Mutating a minibinder against a MerR family regulator

The target is a MerR family transcriptional regulator from Aurantimonas.

Target sequence: MNLAIGDLSRRTGVKIPTIRYYEEIGLLPAPPRSAGNRRLYGEAHLRRLGFVRHARELGFDIEAIRELLDLAGHPTRPCAKADEIATAHLADIDRKRSEEHTS

Starting minibinder sequence: MSEEVRRYRRELVRLLRKLMKLEQALQESEDPEARREIRREIRETMKETKEALKRYREALEEEAEEEEEEEEQ

Predicted complex (target, then binder):
């Protein structure tokens, strides 16, 4: 599954500027890029953004959400951001992102 | 890290994994009745998560207070 940011926004109900804000502050990991240098979002981004949306609705502040996501992805602290959340995910992505002919 | 901190951390991780599965199920479901049930379960699980996070934070604070007292140099 590869979604453009507009598709991600429609499926989650989160507006594009908010999605970009969440990326900037580390709540959403940096997505891999397509051959056309556009951000591509997968199922993991869908689930995570939905979680953030619902947590915000129930009164979780940003710092609480960050703490929860850190635990879910990588329980190491204070850690490098998106790389840690995507460690298992990065194993799969690393093979594909390197399709620009490293092997 | 104390045993209490580790225990609450494991509980939080379990709850968060459940929430991620529920979010995926919600994204895949088109049946309105199923979607309502999934959202209700998300809310209930989020409430459990909020309580578990509170206890985890309390355990961390207790651990940090003990460490500061031991670092008297």
């Amino acid at each position: 599954m590869n979604l453009a940011i507009g598709d991600l926004s429609r499926r989650t109900g989160v507006k594009i500027p908010t999605i970009r804000y969440y990326e900037e502050i580390g709540l959403l990991p940096a997505p891999p890029r397509s051959a056309g240098n556009r951000r591509l979002y997968g199922e993991a981004h869908l689930r995570r953004l939905g979680f953030v949306r619902h947590a915000r609705e129930l009164g979780f502040d940003i710092e609480a959400i960050r703490e929860l996501l850190d635990l879910a992805g990588h329980p190491t602290r204070p850690c490098a951001k998106a790389d840690e959340i995507a460690t298992a995910h990065l194993a799969d992505i690393d093979r594909k992102r390197s399709e620009e002919h490293t092997s | 890290m104390s045993e209490e901190v580790r225990r609450y951390r494991r509980e939080l991780v379990r709850l968060l994994r459940k929430l991620m599965k529920l979010e995926q199920a919600l994204q895949e479901s088109e049946d309105p009745e199923a979607r309502r049930e999934i959202r209700r379960e998300i809310r209930e699980t989020m409430k459990e998560t909020k309580e578990a996070l509170k206890r985890y934070r309390e355990a961390l604070e207790e651990e940090a207070e003990e460490e500061e007292e031991e670092e008297e140099q």

Every structure and binding outcome described here comes from computational prediction, and none has been measured.

The first mutant is R43K+M46Y, and computed binding goes down sharply against the starting design, our initial template. On the binder's second helix, M46 nestles among target F51, H54, A55, L58 and F60, while R43 only grazes target L58. The mutant cannot be placed reliably. A rigid, polar-tipped tyrosine may fit this greasy patch less well than a flexible methionine, though the two mutations are not separated.

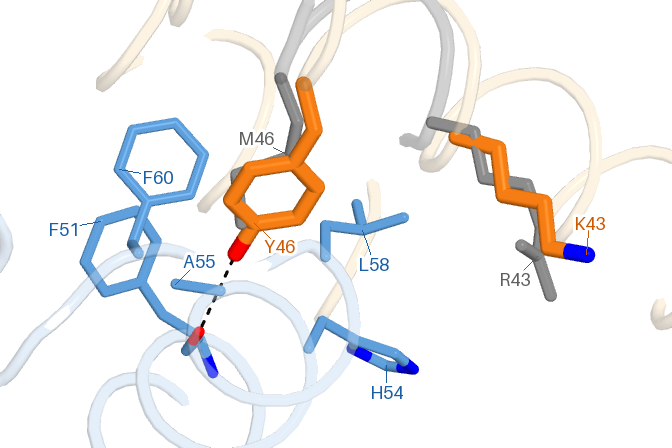
R43K+M46Y, with old side chains in gray, new ones in orange, and target F51, H54, A55, L58 and F60 in blue. Throughout, dashed lines are the polar contacts of just the one model drawn; the text counts only contacts that most of the models share.

I42L is expected to be a weaker binder. I42, a turn away from M46, rests against target H54, and with leucine the docking becomes uncertain. The two side chains are the same size, so the position of the branch probably matters.

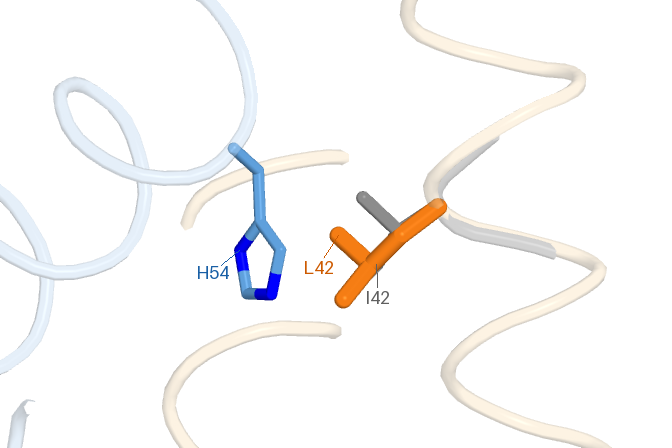
I42L overlaid on the template's pose, beside target H54.

With K50I, predicted affinity is much lower. The second-helix lysine lies against target F60 and hydrogen bonds to the backbone of target L58. Isoleucine cannot make that bond, which may be why no dependable binding mode emerges.

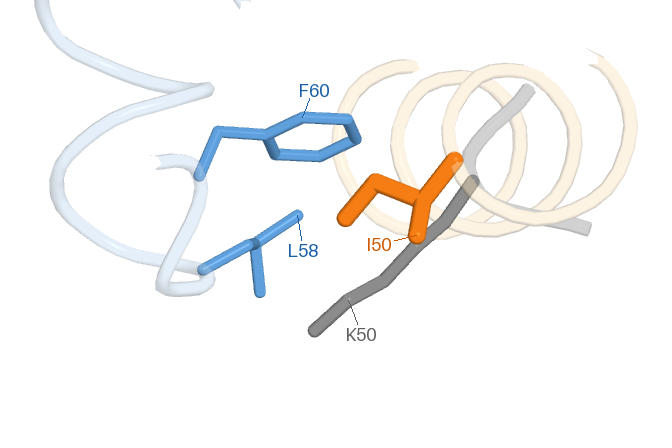
K50I overlaid on the template's pose, with target L58 and F60.

E23L+Y56L sends computed binding far down. E23, on the first helix, touches target R47, G50 and F51 and hydrogen bonds to target H54, whereas Y56, on the second, only brushes target E67 and L71. The mutant's placement is uncertain, and losing the well-connected glutamate seems the likelier cause.

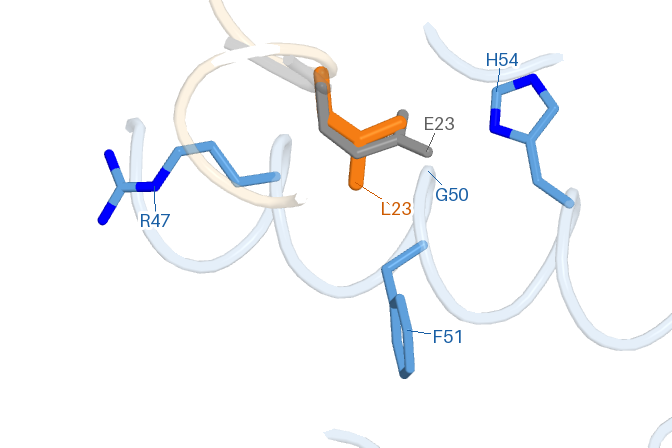
E23L overlaid on the template's pose, with target R47, G50, F51 and H54.

L53Y is expected to be a much stronger binder. The second-helix leucine touches target A64 and L68. Tyrosine keeps both, reaches target F60 and E67, and hydrogen bonds to that glutamate. Its ring and hydroxyl appear well matched to a hydrophobic patch with an acidic rim. Binder Q24 also gains a hydrogen bond to target R47. This mutant becomes the template.

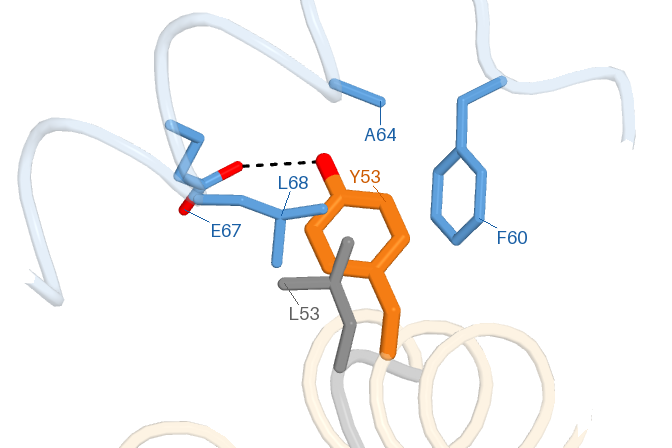
L53Y with target F60, A64, E67 and L68.

For E23V+M46W, predicted affinity is far lower. Valine keeps only the contact with target G50, giving up the template's hydrogen bonds to target H54 and the F51 backbone. Tryptophan retains methionine's partners and adds target L68, but binder T49 loses that same residue and binder Q24 loses its hydrogen bond. Both lost polar bonds and crowding could contribute.

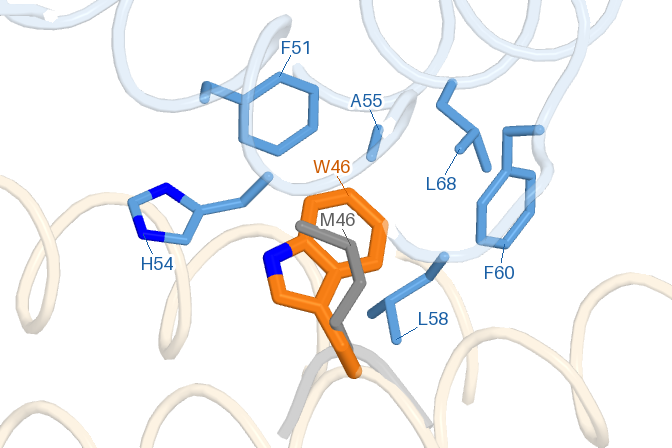
M46W with target F51, H54, A55, L58, F60 and L68.

Computed binding goes down steeply with E23Q+Q27F. Glutamine at 23 still bonds to target H54 but lets go of target F51. Further along the first helix, phenylalanine adds target M1 and E43 to the existing L46 contact, while binder T49 slips off target L68. The added surface apparently does not make up for the losses.

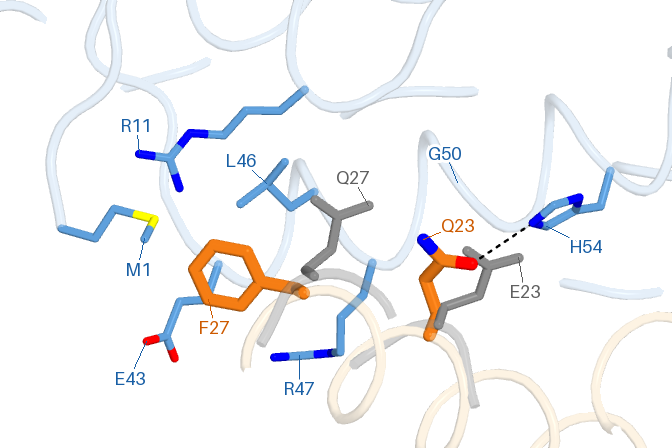
E23Q+Q27F with target M1, E43, L46, R47, G50 and H54.

Q24N+K50R is expected to be a much weaker binder. Arginine preserves the lysine's contacts with target L58 and F60, but the shorter asparagine touches target R47 without hydrogen bonding to it. Binder E23 also loses its hold on target F51, although binder Y56 gains target L71. The damage may therefore lie along the first helix, but either mutation could cause it.

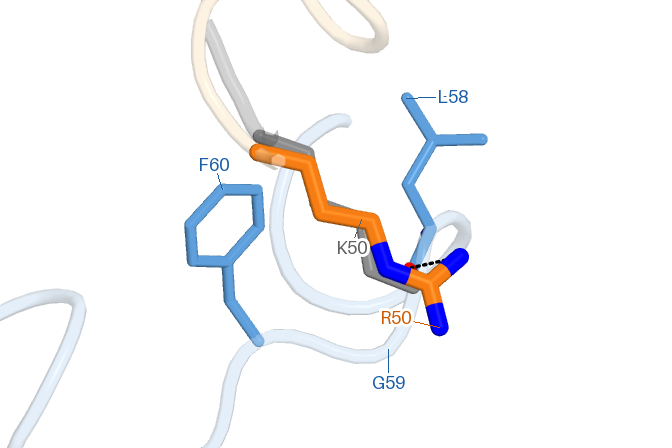
K50R with target L58, G59 and F60.

Predicted affinity is lower for L12V+V13L. These first-helix neighbors trade roles: position 12 shrinks and mostly withdraws from target L71, while position 13 grows to meet target L71 and P75. Binder T49 loses target L68 as well, suggesting that the swap seats the helices less well.

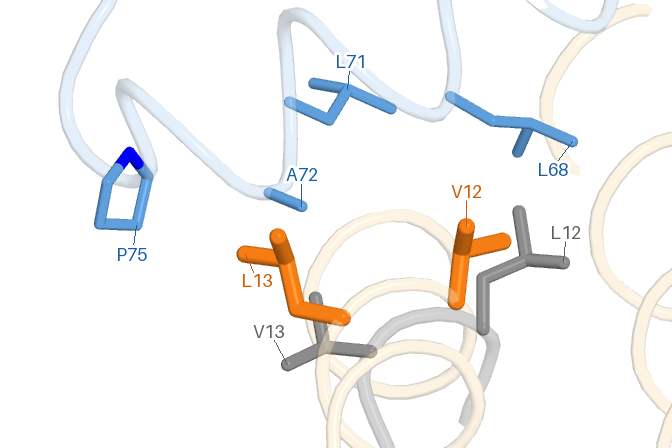
L12V+V13L with target L68, L71, A72 and P75.

With M1H+Q27N, computed binding goes up. The binder's first residue makes no lasting contact in either form, and N27 sits against target L46 as the glutamine did. Nearby, binder M20 picks up target R47, and Q24 shifts its packing from target R47 to E43. These small changes do not clearly explain the gain. Both mutations join the template.

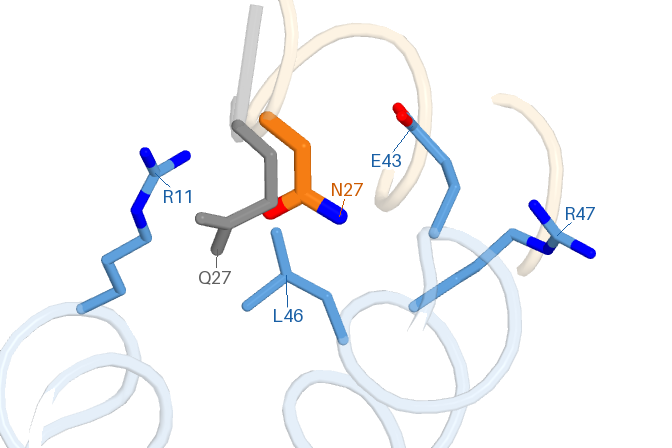
Q27N with target R11, E43, L46 and R47.

K50V+Y56L has much lower predicted affinity. In the template, Y56 leans on target L71 and K50 bonds to the target L58 backbone, while the mutant has no trustworthy placement. As with K50I, the missing hydrogen bond is a plausible cause, though losing the tyrosine may add to it.

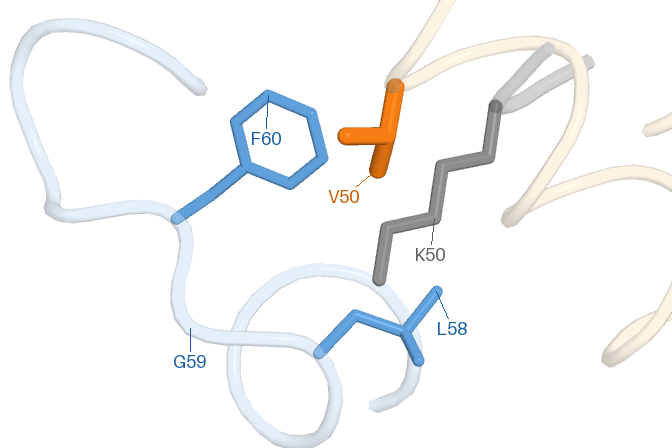
K50V with target L58, G59 and F60.

V13T leaves computed binding about the same. Valine only skims target L71 and A72, and the similarly shaped threonine skims L71, so this edge position seems to tolerate a hydroxyl. The template keeps valine.

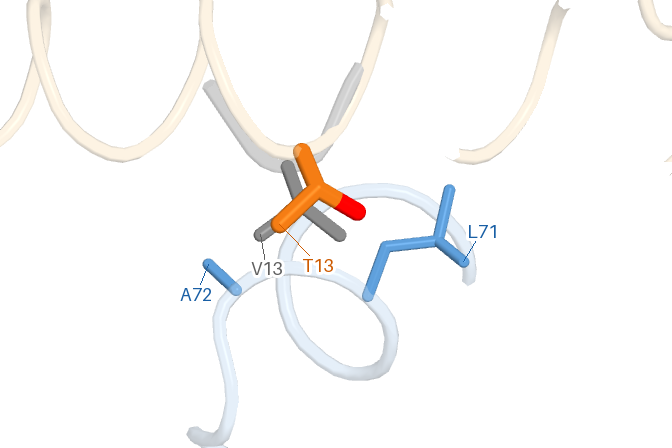
V13T with target L71 and A72.

E23Q on its own is expected to be a far weaker binder. The hydrogen bond to target H54 survives, but both the packing against target F51 and the bond to its backbone disappear. Since glutamine is nearly the same shape as glutamate, the acidic group itself appears important, perhaps helped by the positive charge of target R47. This mutation alone could account for the result of E23Q+Q27F.

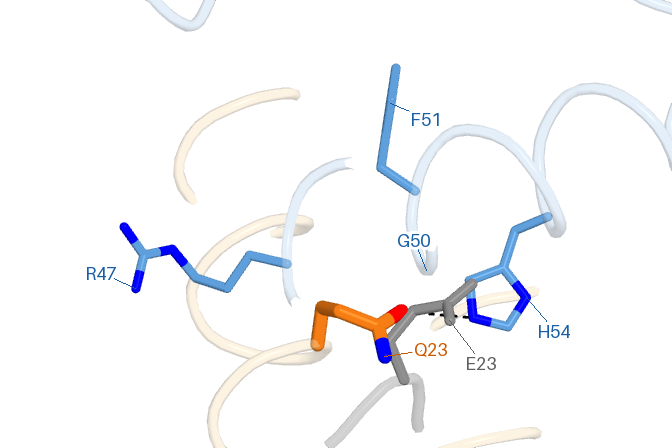
E23Q with target R47, G50, F51 and H54.

For R9V+M20K, computed binding goes down a long way. On the first helix, R9 lies against target L71 and M20 against target R47 and F51. The mutant finds no convincing docking. Lysine may be repelled by target R47, and valine may be too short to reach target L71.

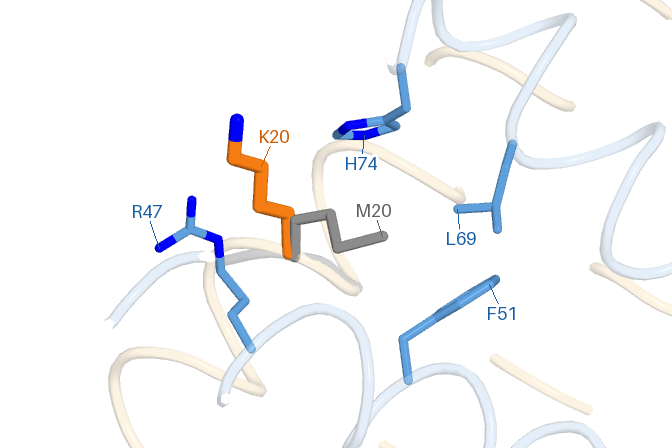
M20K overlaid on the template's pose, with target R47, F51, L69 and H74.

Predicted affinity is far lower with L19Y+Q24W. Binder L19 meets target F51, and Q24 hydrogen bonds to target E43 and R47. With two bulky aromatics on the first helix, the complex is no longer well defined, possibly through crowding and the loss of those bonds.

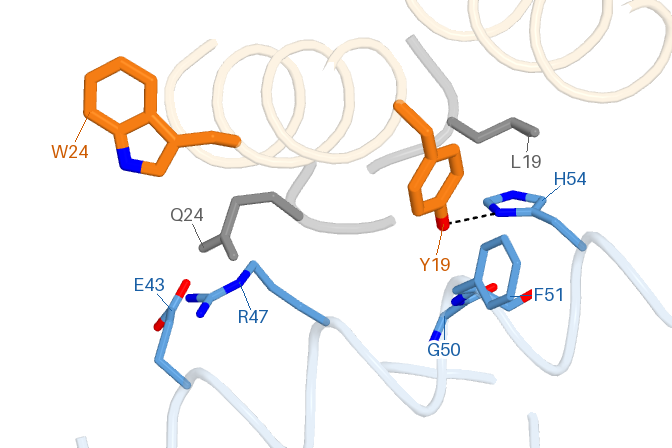
L19Y+Q24W with target E43, R47, G50, F51 and H54.

K50Y+Y53F is expected to be a much weaker binder. Y50 still touches target F60 but makes no bond to the target L58 backbone. F53, lacking a hydroxyl, loses the bond to target E67 and touches only target A64 and L68, as the original leucine did. This patch seems to need polar anchors as well as rings.

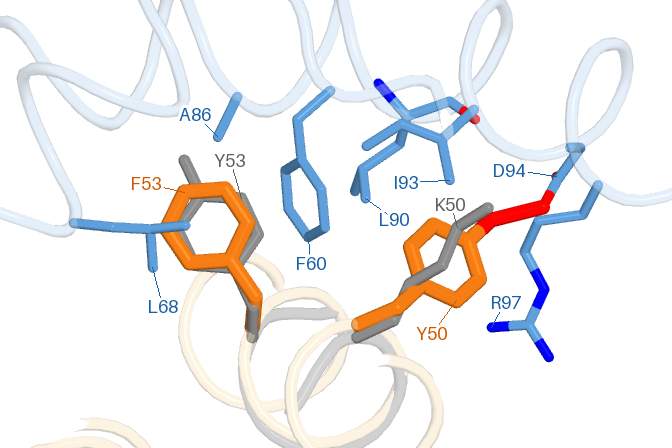
K50Y+Y53F, with the template overlaid on the mutant's pose, near target F60, L68, A86, L90, I93, D94 and R97.

R39E+E67A has higher predicted affinity. Binder R39, on the second helix, has no stable partner, whereas glutamate there forms a salt bridge with target R53 and both touches and hydrogen bonds to target H54. Binder position 67 makes no lasting contact before or after. The charge reversal beside a target arginine is thus the likelier source of the gain, though it is not tested alone. The template takes on both mutations.

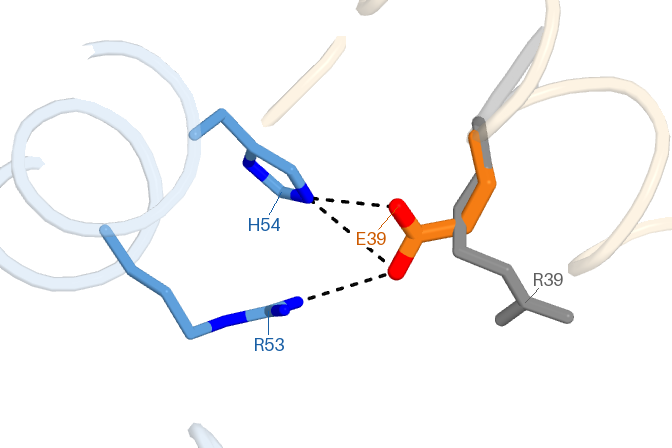
R39E with target R53 and H54.

Computed binding goes down heavily with T49Y+Y53M. In the template, T49 and Y53 both touch target L68, and the mutant cannot be positioned with confidence. Methionine cannot reproduce tyrosine's bond to target E67, and a large ring at 49 may not fit.

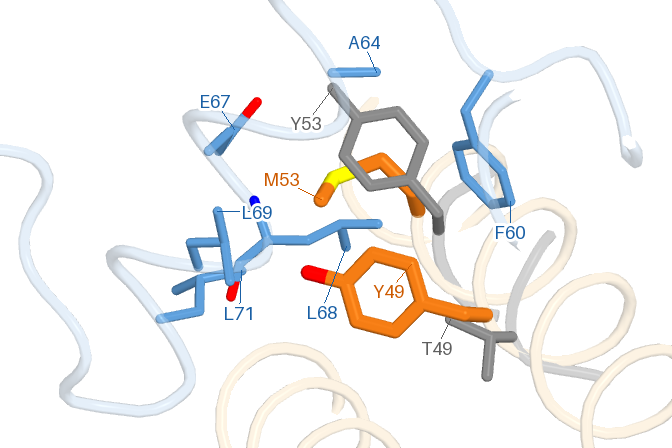
T49Y+Y53M overlaid on the template's pose, with target F60, A64, E67 and L68.

With M20Q, predicted affinity is essentially unchanged. Glutamine gives up methionine's contact with target F51 and only grazes target R47, while binder Q24 settles against that arginine, perhaps compensating. The template retains methionine.

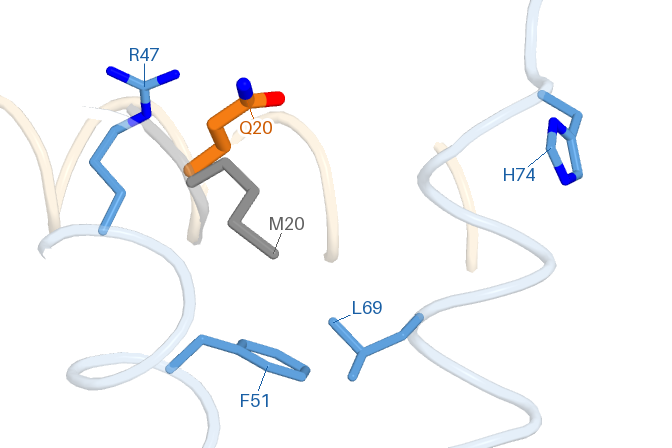
M20Q with target R47, F51, L69 and H74.

The best design overall carries M1H+Q27N+R39E+L53Y+E67A. Its interface is predicted with confidence, and it is expected to be a much stronger binder than the starting design.

Final sequence: HSEEVRRYRRELVRLLRKLMKLEQALNESEDPEARREIEREIRETMKETKEAYKRYREALEEEAEEAEEEEEQ

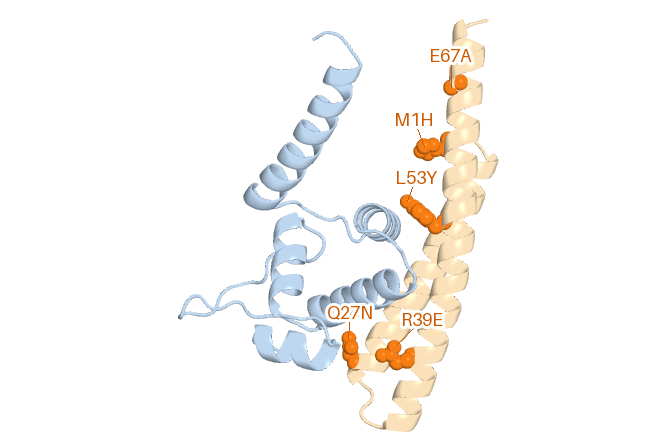
The final complex, with the target in pale blue, the binder in pale orange, and side chains that differ from the start as orange spheres.

Against this target, the predictions favor a hydrophobic center ringed by specific polar contacts. Binder L16, L19 and M46 cover target F51 and its hydrophobic neighbors, with I42 against target H54 and T49 against target L68. Tyrosine at 53 gives the clearest gain, combining packing with a hydrogen bond to target E67, which also forms a salt bridge with binder R57. Elsewhere on the rim, the favored residues are glutamate at 23 for target F51 and H54, lysine at 50 for the target L58 backbone, and probably glutamate at 39 for target R53 and glutamine at 24 for target R47.

The predictions disfavor neutralizing binder E23 or making position 50 hydrophobic, and even the conservative I42L carries a cost. Large aromatics at 19, 24, 46 and 49 also look unwelcome, although that evidence comes only from double mutants. There appears to be more freedom at 13 and 20, where an uncharged polar side chain of similar size leaves computed binding about level.